Engineer: How does an antibody hold a surface where acidic side chains, which are costly to strip of water, lie among small hydrophobic residues and exposed backbone? That is the problem posed by this site on a bacterial ferredoxin, an iron-sulfur electron carrier.

The target sequence is: MAWVITHLCRDCVDMSCIEVCPVDCIYGYTGDDAATFPNQLYIDPEECINCGVCEPECPWEAIFEDEQVPEVFHEAVALNAKITEAKDHFEVPDKIDRPRPSSEEVASNKTKWGYTG

The starting antibody Fv is: VH: QVQLQQSGPRLVRPSQTLSLTCAISGDSITRRNTFWSWIRQSPSRGLEWLGRTSYKRRWRNDYAVSVKSRITVNPDTSRNQFTLQLNSVTPEDTALYYCARGDAQEHENYFDYWGQGTLVTVSS VL: QSALTQPASVSGSPGQSITISCTGTSSDVRFFPLVTWYQQHPDKAPKVLLYYVNKRPSGVSSRFSGSKSGNTASLTISGLQAEDQADYHCSSYHGRNRTVFGGGTKLTVL

Predicted complex (target, then binder):
């Protein structure tokens, strides 16, 4: 059991979750295969201790427990797990501060992915 | 069996650097999902986590805000050990210092092995 | 001071139950699912009793149990025994400081 970063993080990449992960299991992709690993953060499910501290820190509301991942994001479970096969291309990134999104921006991002929650 | 063996001086003068070493046997300092910490204990402040080092493709360090400007934790893979350096010490740094292992491989997050402790006195 | 507050001391008689509290005092303290309790006898390093609020590692007596309500975690020791006389420390998570400890509670068995 682990937490999963979903499509809601894609191209948003707030990074507040990184600062609060007690085991530093939230990674960015450093390789050159963007089709396989889009621009988002990833949780390594083998390193995650299932504590949930990351979830309330994401202003995009992109992080779910694996059993609670909305159906529209079902593929995110396998995508986060896939990083274990390519760990040489993943690093815990240094945080870049970004402006927090407005509630309208968060809602627009959810609509972009077909998510109604 | 995992053992953490501490060494280092027990008396340090104010303004000098406190240095301690933690040697690891029965485990590797590069063990996956493992965090190597320094913790100190004093009667007035209780247990206080100071910082850690961990290996995740590269060495990563995290330090408590209270000591961040003065602390360094250095891993040494060839000797399977890690060190604490605390600069510019004052008598308030007098404490019993522990090294400890944090094991997160089994989705656990606590310090399961501790060194024997080193009482360090900071005094002129 | 510590981001986690514990009573300085508690006491009980053999066979009784006692409870030790651990309360977060800062808005930066995150995650009481990561509450860990340690027992420390004199001149010994701490030993884990409970983690994730109420989970016991192998070899820890079921007399030790934990709970959480709001911003307060509790360690309960039932069937108090002489060997339970020790210091007890809670720990949790404080964002920038990673791990934080309570001030500790000395348990005296009368």

Analyst: Every structure and every shift in binding here comes from computation, not experiment. Numbering runs sequentially along each chain, and binder residues are marked VH or VL.

Engineer: The first round is VH R32N, in CDR-H1. What happens?

Analyst: It ranks about the same, so the parent sequence, the best design so far, stays. VH Arg32 forms a salt bridge with target Glu46, whereas asparagine finds no lasting partner. The pose shifts and other contacts appear, including VH His107 against target Glu47, which may offset the loss.

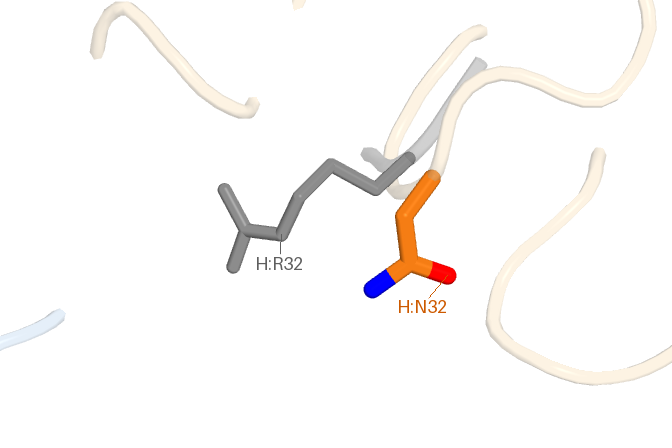
VH R32N, with the old side chain gray and the new one orange; target residues, blue in close-ups, are too distant to appear here. Here and below, any dashes link polar atoms that lie close in one sampled model; the description keeps to bonds found in a majority of the models.

Engineer: What about VH R52E, in CDR-H2?

Analyst: The predicted effect is strongly negative, and arginine stays. VH Arg52 hydrogen-bonds to the backbone of target Pro22 and pairs with target Asp24. Glutamate does neither, and the pose moves. The first round loses the same contacts without penalty, so the likelier problem is adding negative charge near an acidic surface.

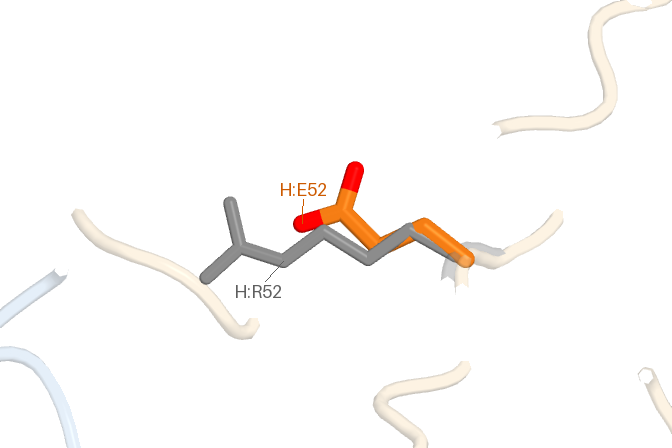
VH R52E, with the old binder overlaid on the new pose and no target residue near enough to draw.

Engineer: How does VH A104V, in CDR-H3, fare?

Analyst: It ranks far worse and is dropped. Both alanine and valine rest against target Val23, so the contacts don't explain the result. Possibly a branched side chain crowds the site or strains the loop.

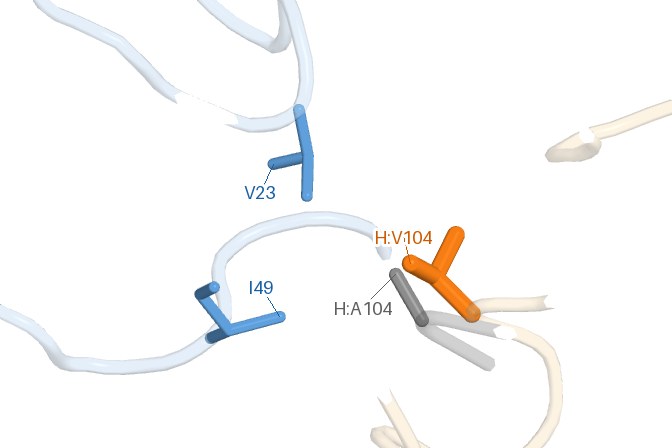
VH A104V beside target Val23 and Ile49.

Engineer: And VH R57Y, in CDR-H2?

Analyst: That is expected to reduce affinity sharply, and it is not kept. VH Arg57 lies against target Asp88 and forms a salt bridge with it. Tyrosine leans on target Glu91 instead, while VH Lys56 loses its packing against target Asp24. The bulky ring apparently offers too little in exchange.

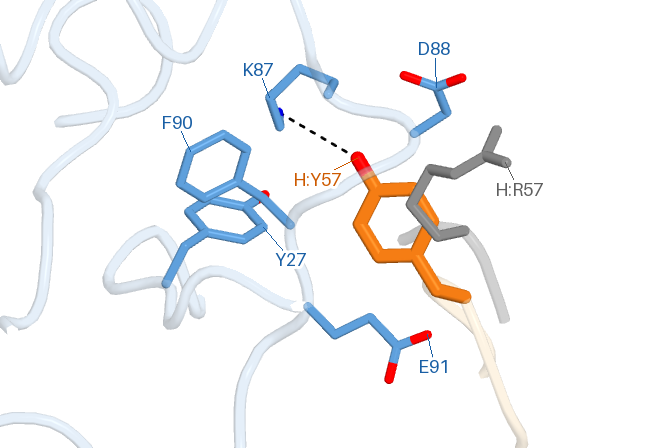
VH R57Y with target Tyr27, Lys87, Asp88, Phe90 and Glu91.

Engineer: What does VH F35M do in CDR-H1?

Analyst: It is expected to hurt a great deal, so phenylalanine remains. VH Phe35 sits against target Val23, but the methionine variant yields no reliable pose, leaving its contacts unknown. A rigid ring may support the binding surface in a way that a flexible chain cannot.

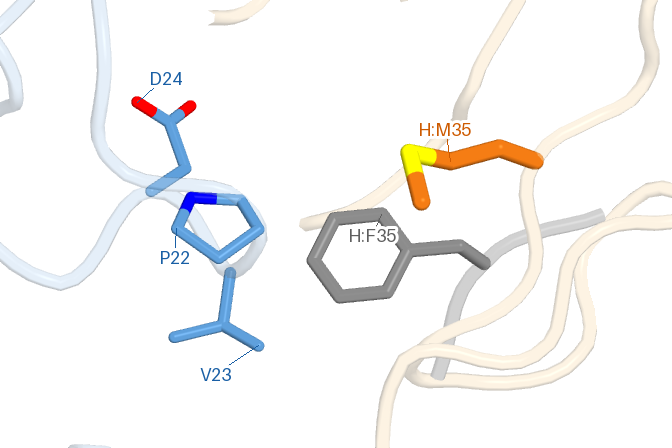
VH F35M with target Pro22, Val23 and Asp24.

Engineer: Over in CDR-L1, what comes of VL P33F?

Analyst: The design ranks far worse, and the parent sequence stands. VL Pro33 only grazes target Cys51, while phenylalanine presses against target Cys51 and Val53. The added contact doesn't account for the decline. Proline restricts the backbone, so its value may lie in shaping the loop.

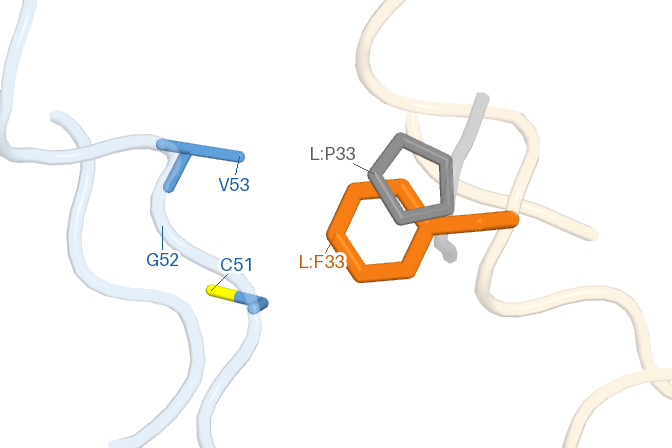
VL P33F with target Cys51, Gly52 and Val53.

Engineer: How about VH N109F, in CDR-H3?

Analyst: This ranks better and enters the parent sequence. VH Asn109 touches target Ile49, whereas phenylalanine settles against target Pro22 in a shifted pose. VH Glu106 gains a hydrogen bond to target Asn50, and VH His107 bonds to the backbone of target Ile49 and Asn50. Losses include the VH Phe35 contact with target Val23 and the VH Arg52 salt bridge. Aromatic rings stack well on proline, which plausibly contributes, as may the new hydrogen bonds.

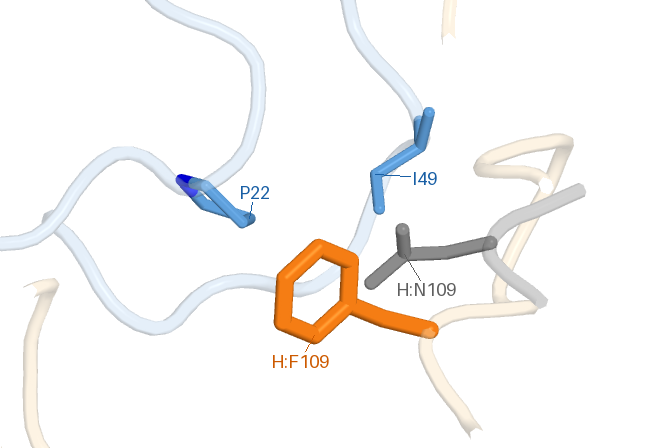
VH N109F with target Pro22 and Ile49.

Engineer: On that new parent sequence, what does VL D28L do in CDR-L1?

Analyst: The predicted effect is neutral, and it is not carried forward. Neither aspartate nor leucine holds a steady contact with the target, so this charge probably lies too far away to matter. VH Glu106 picks up packing against target Asn50, without evident benefit.

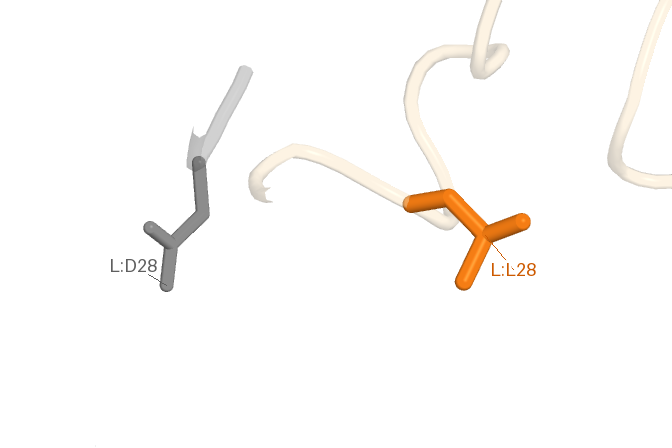
VL D28L, with the old binder overlaid on the new pose and no target residue in drawing range.

Engineer: And VL R30K, in the same loop?

Analyst: The ranking hardly moves, so arginine stays. In this parent sequence VL Arg30 rests against target Pro56, while lysine makes no persistent contact. VH Arg60 meanwhile gains packing against target Asp24. The proline contact seems dispensable or easily offset.

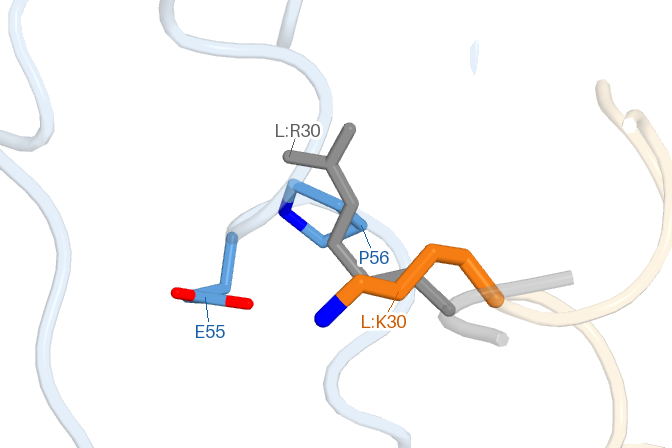
VL R30K with target Glu55 and Pro56.

Engineer: What follows from VL Y93L, in CDR-L3?

Analyst: Predicted affinity is about unchanged, and the mutation is left out. VL Tyr93 covers target Val20 and Pro22 and hydrogen-bonds to that valine's backbone. Leucine keeps only the proline contact. As the pose shifts, VH Lys56 loses hydrogen bonds, but VH Arg32 and VH Asn33 regain target Glu46 and Glu47, perhaps making an even trade.

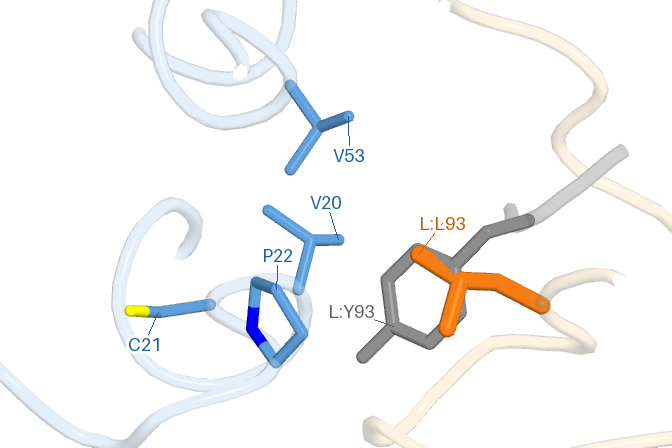
VL Y93L with target Val20, Cys21, Pro22 and Val53.

Engineer: Back in CDR-H3, how does VH H107K do?

Analyst: It is expected to enhance affinity and joins the parent sequence. VH His107 hydrogen-bonds with target Asn50 and the backbone of target Ile49. In a shifted pose, lysine lies along that isoleucine and bonds to the backbone of target Met1, Pro45 and Cys48. Its long chain and charged tip seem well suited to crossing a hydrophobic residue and reaching carbonyl oxygens. VH Phe35 also returns to target Val23, though VH Lys56 and VH Glu106 lose hydrogen bonds.

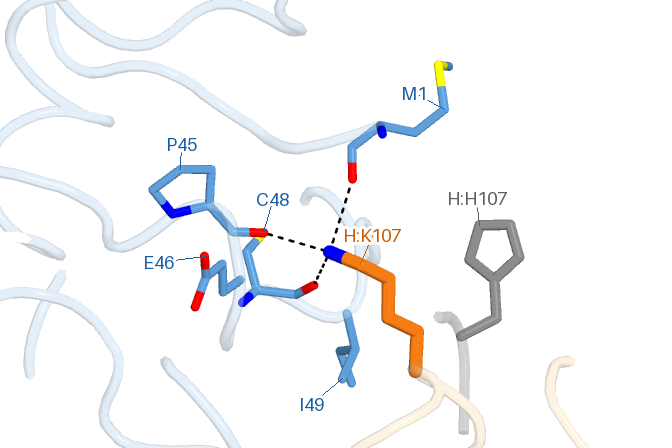
VH H107K, with the old binder overlaid on the new pose, beside target Met1, Pro45, Glu46, Cys48 and Ile49.

Engineer: What about VH R57T, in CDR-H2?

Analyst: The predicted effect is positive, and threonine is kept. VH Arg57 pairs with target Asp88 and bonds to the backbone of target Lys87 and Asp88. Threonine instead nestles against target Lys87 and Phe90 and hydrogen-bonds to the latter's backbone. VH Arg32 gains salt bridges with target Asp44 and Glu47, while VH Lys107 releases target Met1. Tyrosine also removes the charge here, so a compact shape and the backbone bond may be what distinguishes threonine, although the two mutations have different parent sequences.

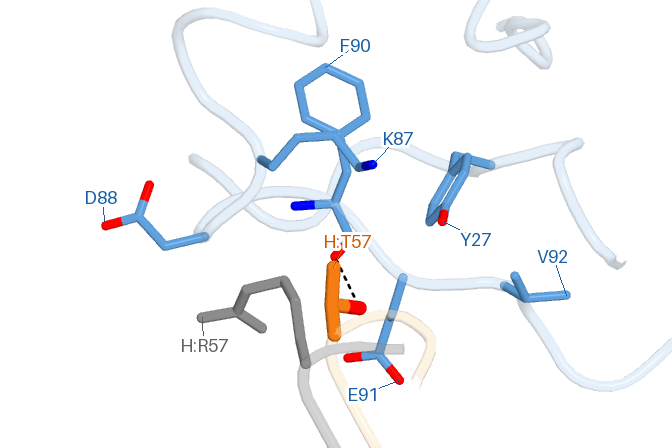
VH R57T with target Tyr27, Lys87, Asp88, Phe90, Glu91 and Val92.

Engineer: And VH A104T, in CDR-H3?

Analyst: It ranks far worse, so alanine stays. VH Ala104 now just brushes target Val23 and Ile49. Threonine sits more firmly on that valine, but VH Arg32 loses its salt bridges to target Asp44 and Glu46. Valine and threonine both branch at the beta carbon, which suggests that size or shape, more than polarity, is the trouble.

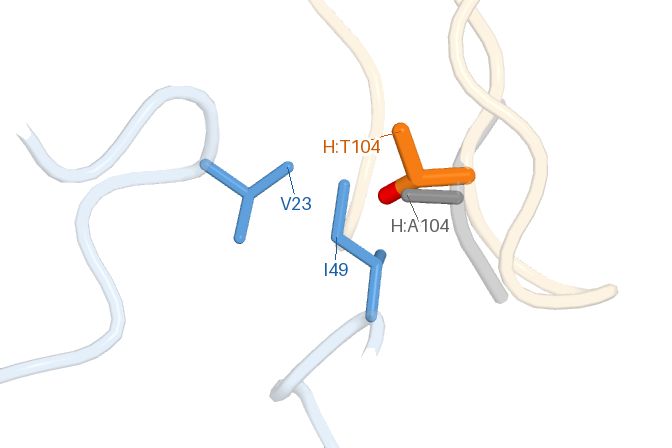
VH A104T beside target Val23 and Ile49.

Engineer: What does VH S54V do in CDR-H2?

Analyst: It is expected to hurt badly and is rejected. VH Ser54 lightly touches target Asp24, and valine has no stable contact. VH Lys56 gains a backbone hydrogen bond, but VH Asn33 loses one to target Glu47, VH Arg32 stops packing against target Glu46, and VH Phe109 leaves target Pro22. The larger, nonpolar side chain may disturb how the loops sit.

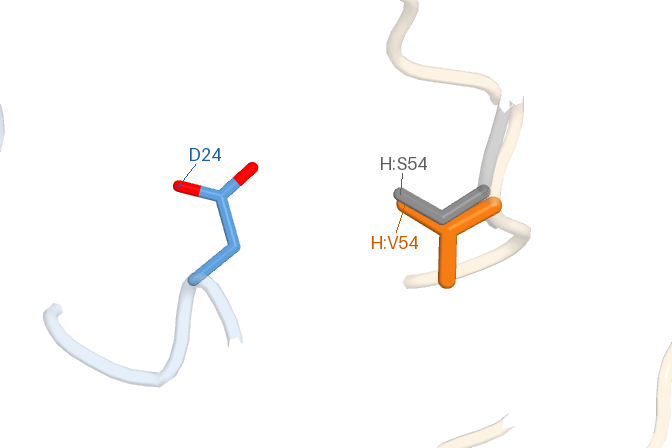
VH S54V beside target Asp24.

Engineer: Which design comes out best overall?

Analyst: The one carrying VH N109F, H107K and R57T. It ranks far better than the start, and its interface is predicted with confidence.

Its sequence is: VH: QVQLQQSGPRLVRPSQTLSLTCAISGDSITRRNTFWSWIRQSPSRGLEWLGRTSYKTRWRNDYAVSVKSRITVNPDTSRNQFTLQLNSVTPEDTALYYCARGDAQEKEFYFDYWGQGTLVTVSS VL: QSALTQPASVSGSPGQSITISCTGTSSDVRFFPLVTWYQQHPDKAPKVLLYYVNKRPSGVSSRFSGSKSGNTASLTISGLQAEDQADYHCSSYHGRNRTVFGGGTKLTVL

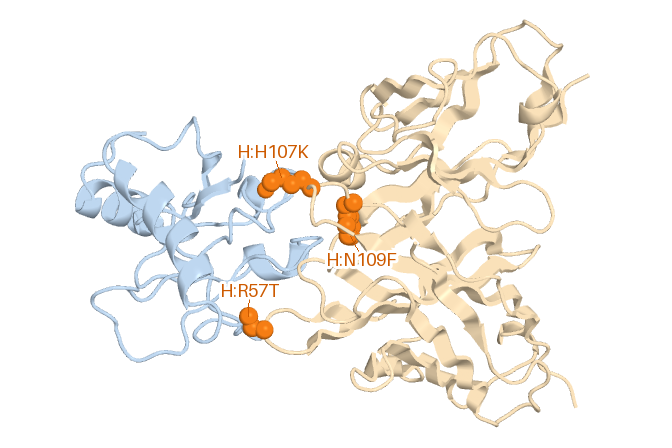
The final complex, with the target pale blue, the binder pale orange and the side chains changed by VH R57T, H107K and N109F as orange spheres.

Engineer: So what does this target want from a binder?

Analyst: The predictions favor hydrophobic cover surrounded by basic residues and hydrogen-bond donors. In the final model, VH Phe109 spans target Pro22, Val23 and Ile49, supported by VH Phe35. VL Phe31, Leu34 and Tyr93 extend that cover to target Val53, Cys51 and Val20. Around it, VH Arg32, Arg52, Lys56, Arg58 and Arg60 pair with target carboxylates. Exposed target backbone is best served by a long, charged donor at VH Lys107 and a compact polar residue at VH Thr57.

The predictions disfavor an acid in place of VH Arg52, beta-branched replacements for VH Ala104 or Ser54, tyrosine at VH position 57, methionine for VH Phe35 and phenylalanine for VL Pro33. By contrast, VH Arg32 and VL Asp28, Arg30 and Tyr93 each tolerate the one substitution tried. A prominent contact can thus be replaceable, while a small residue that hardly meets the target may need to stay small.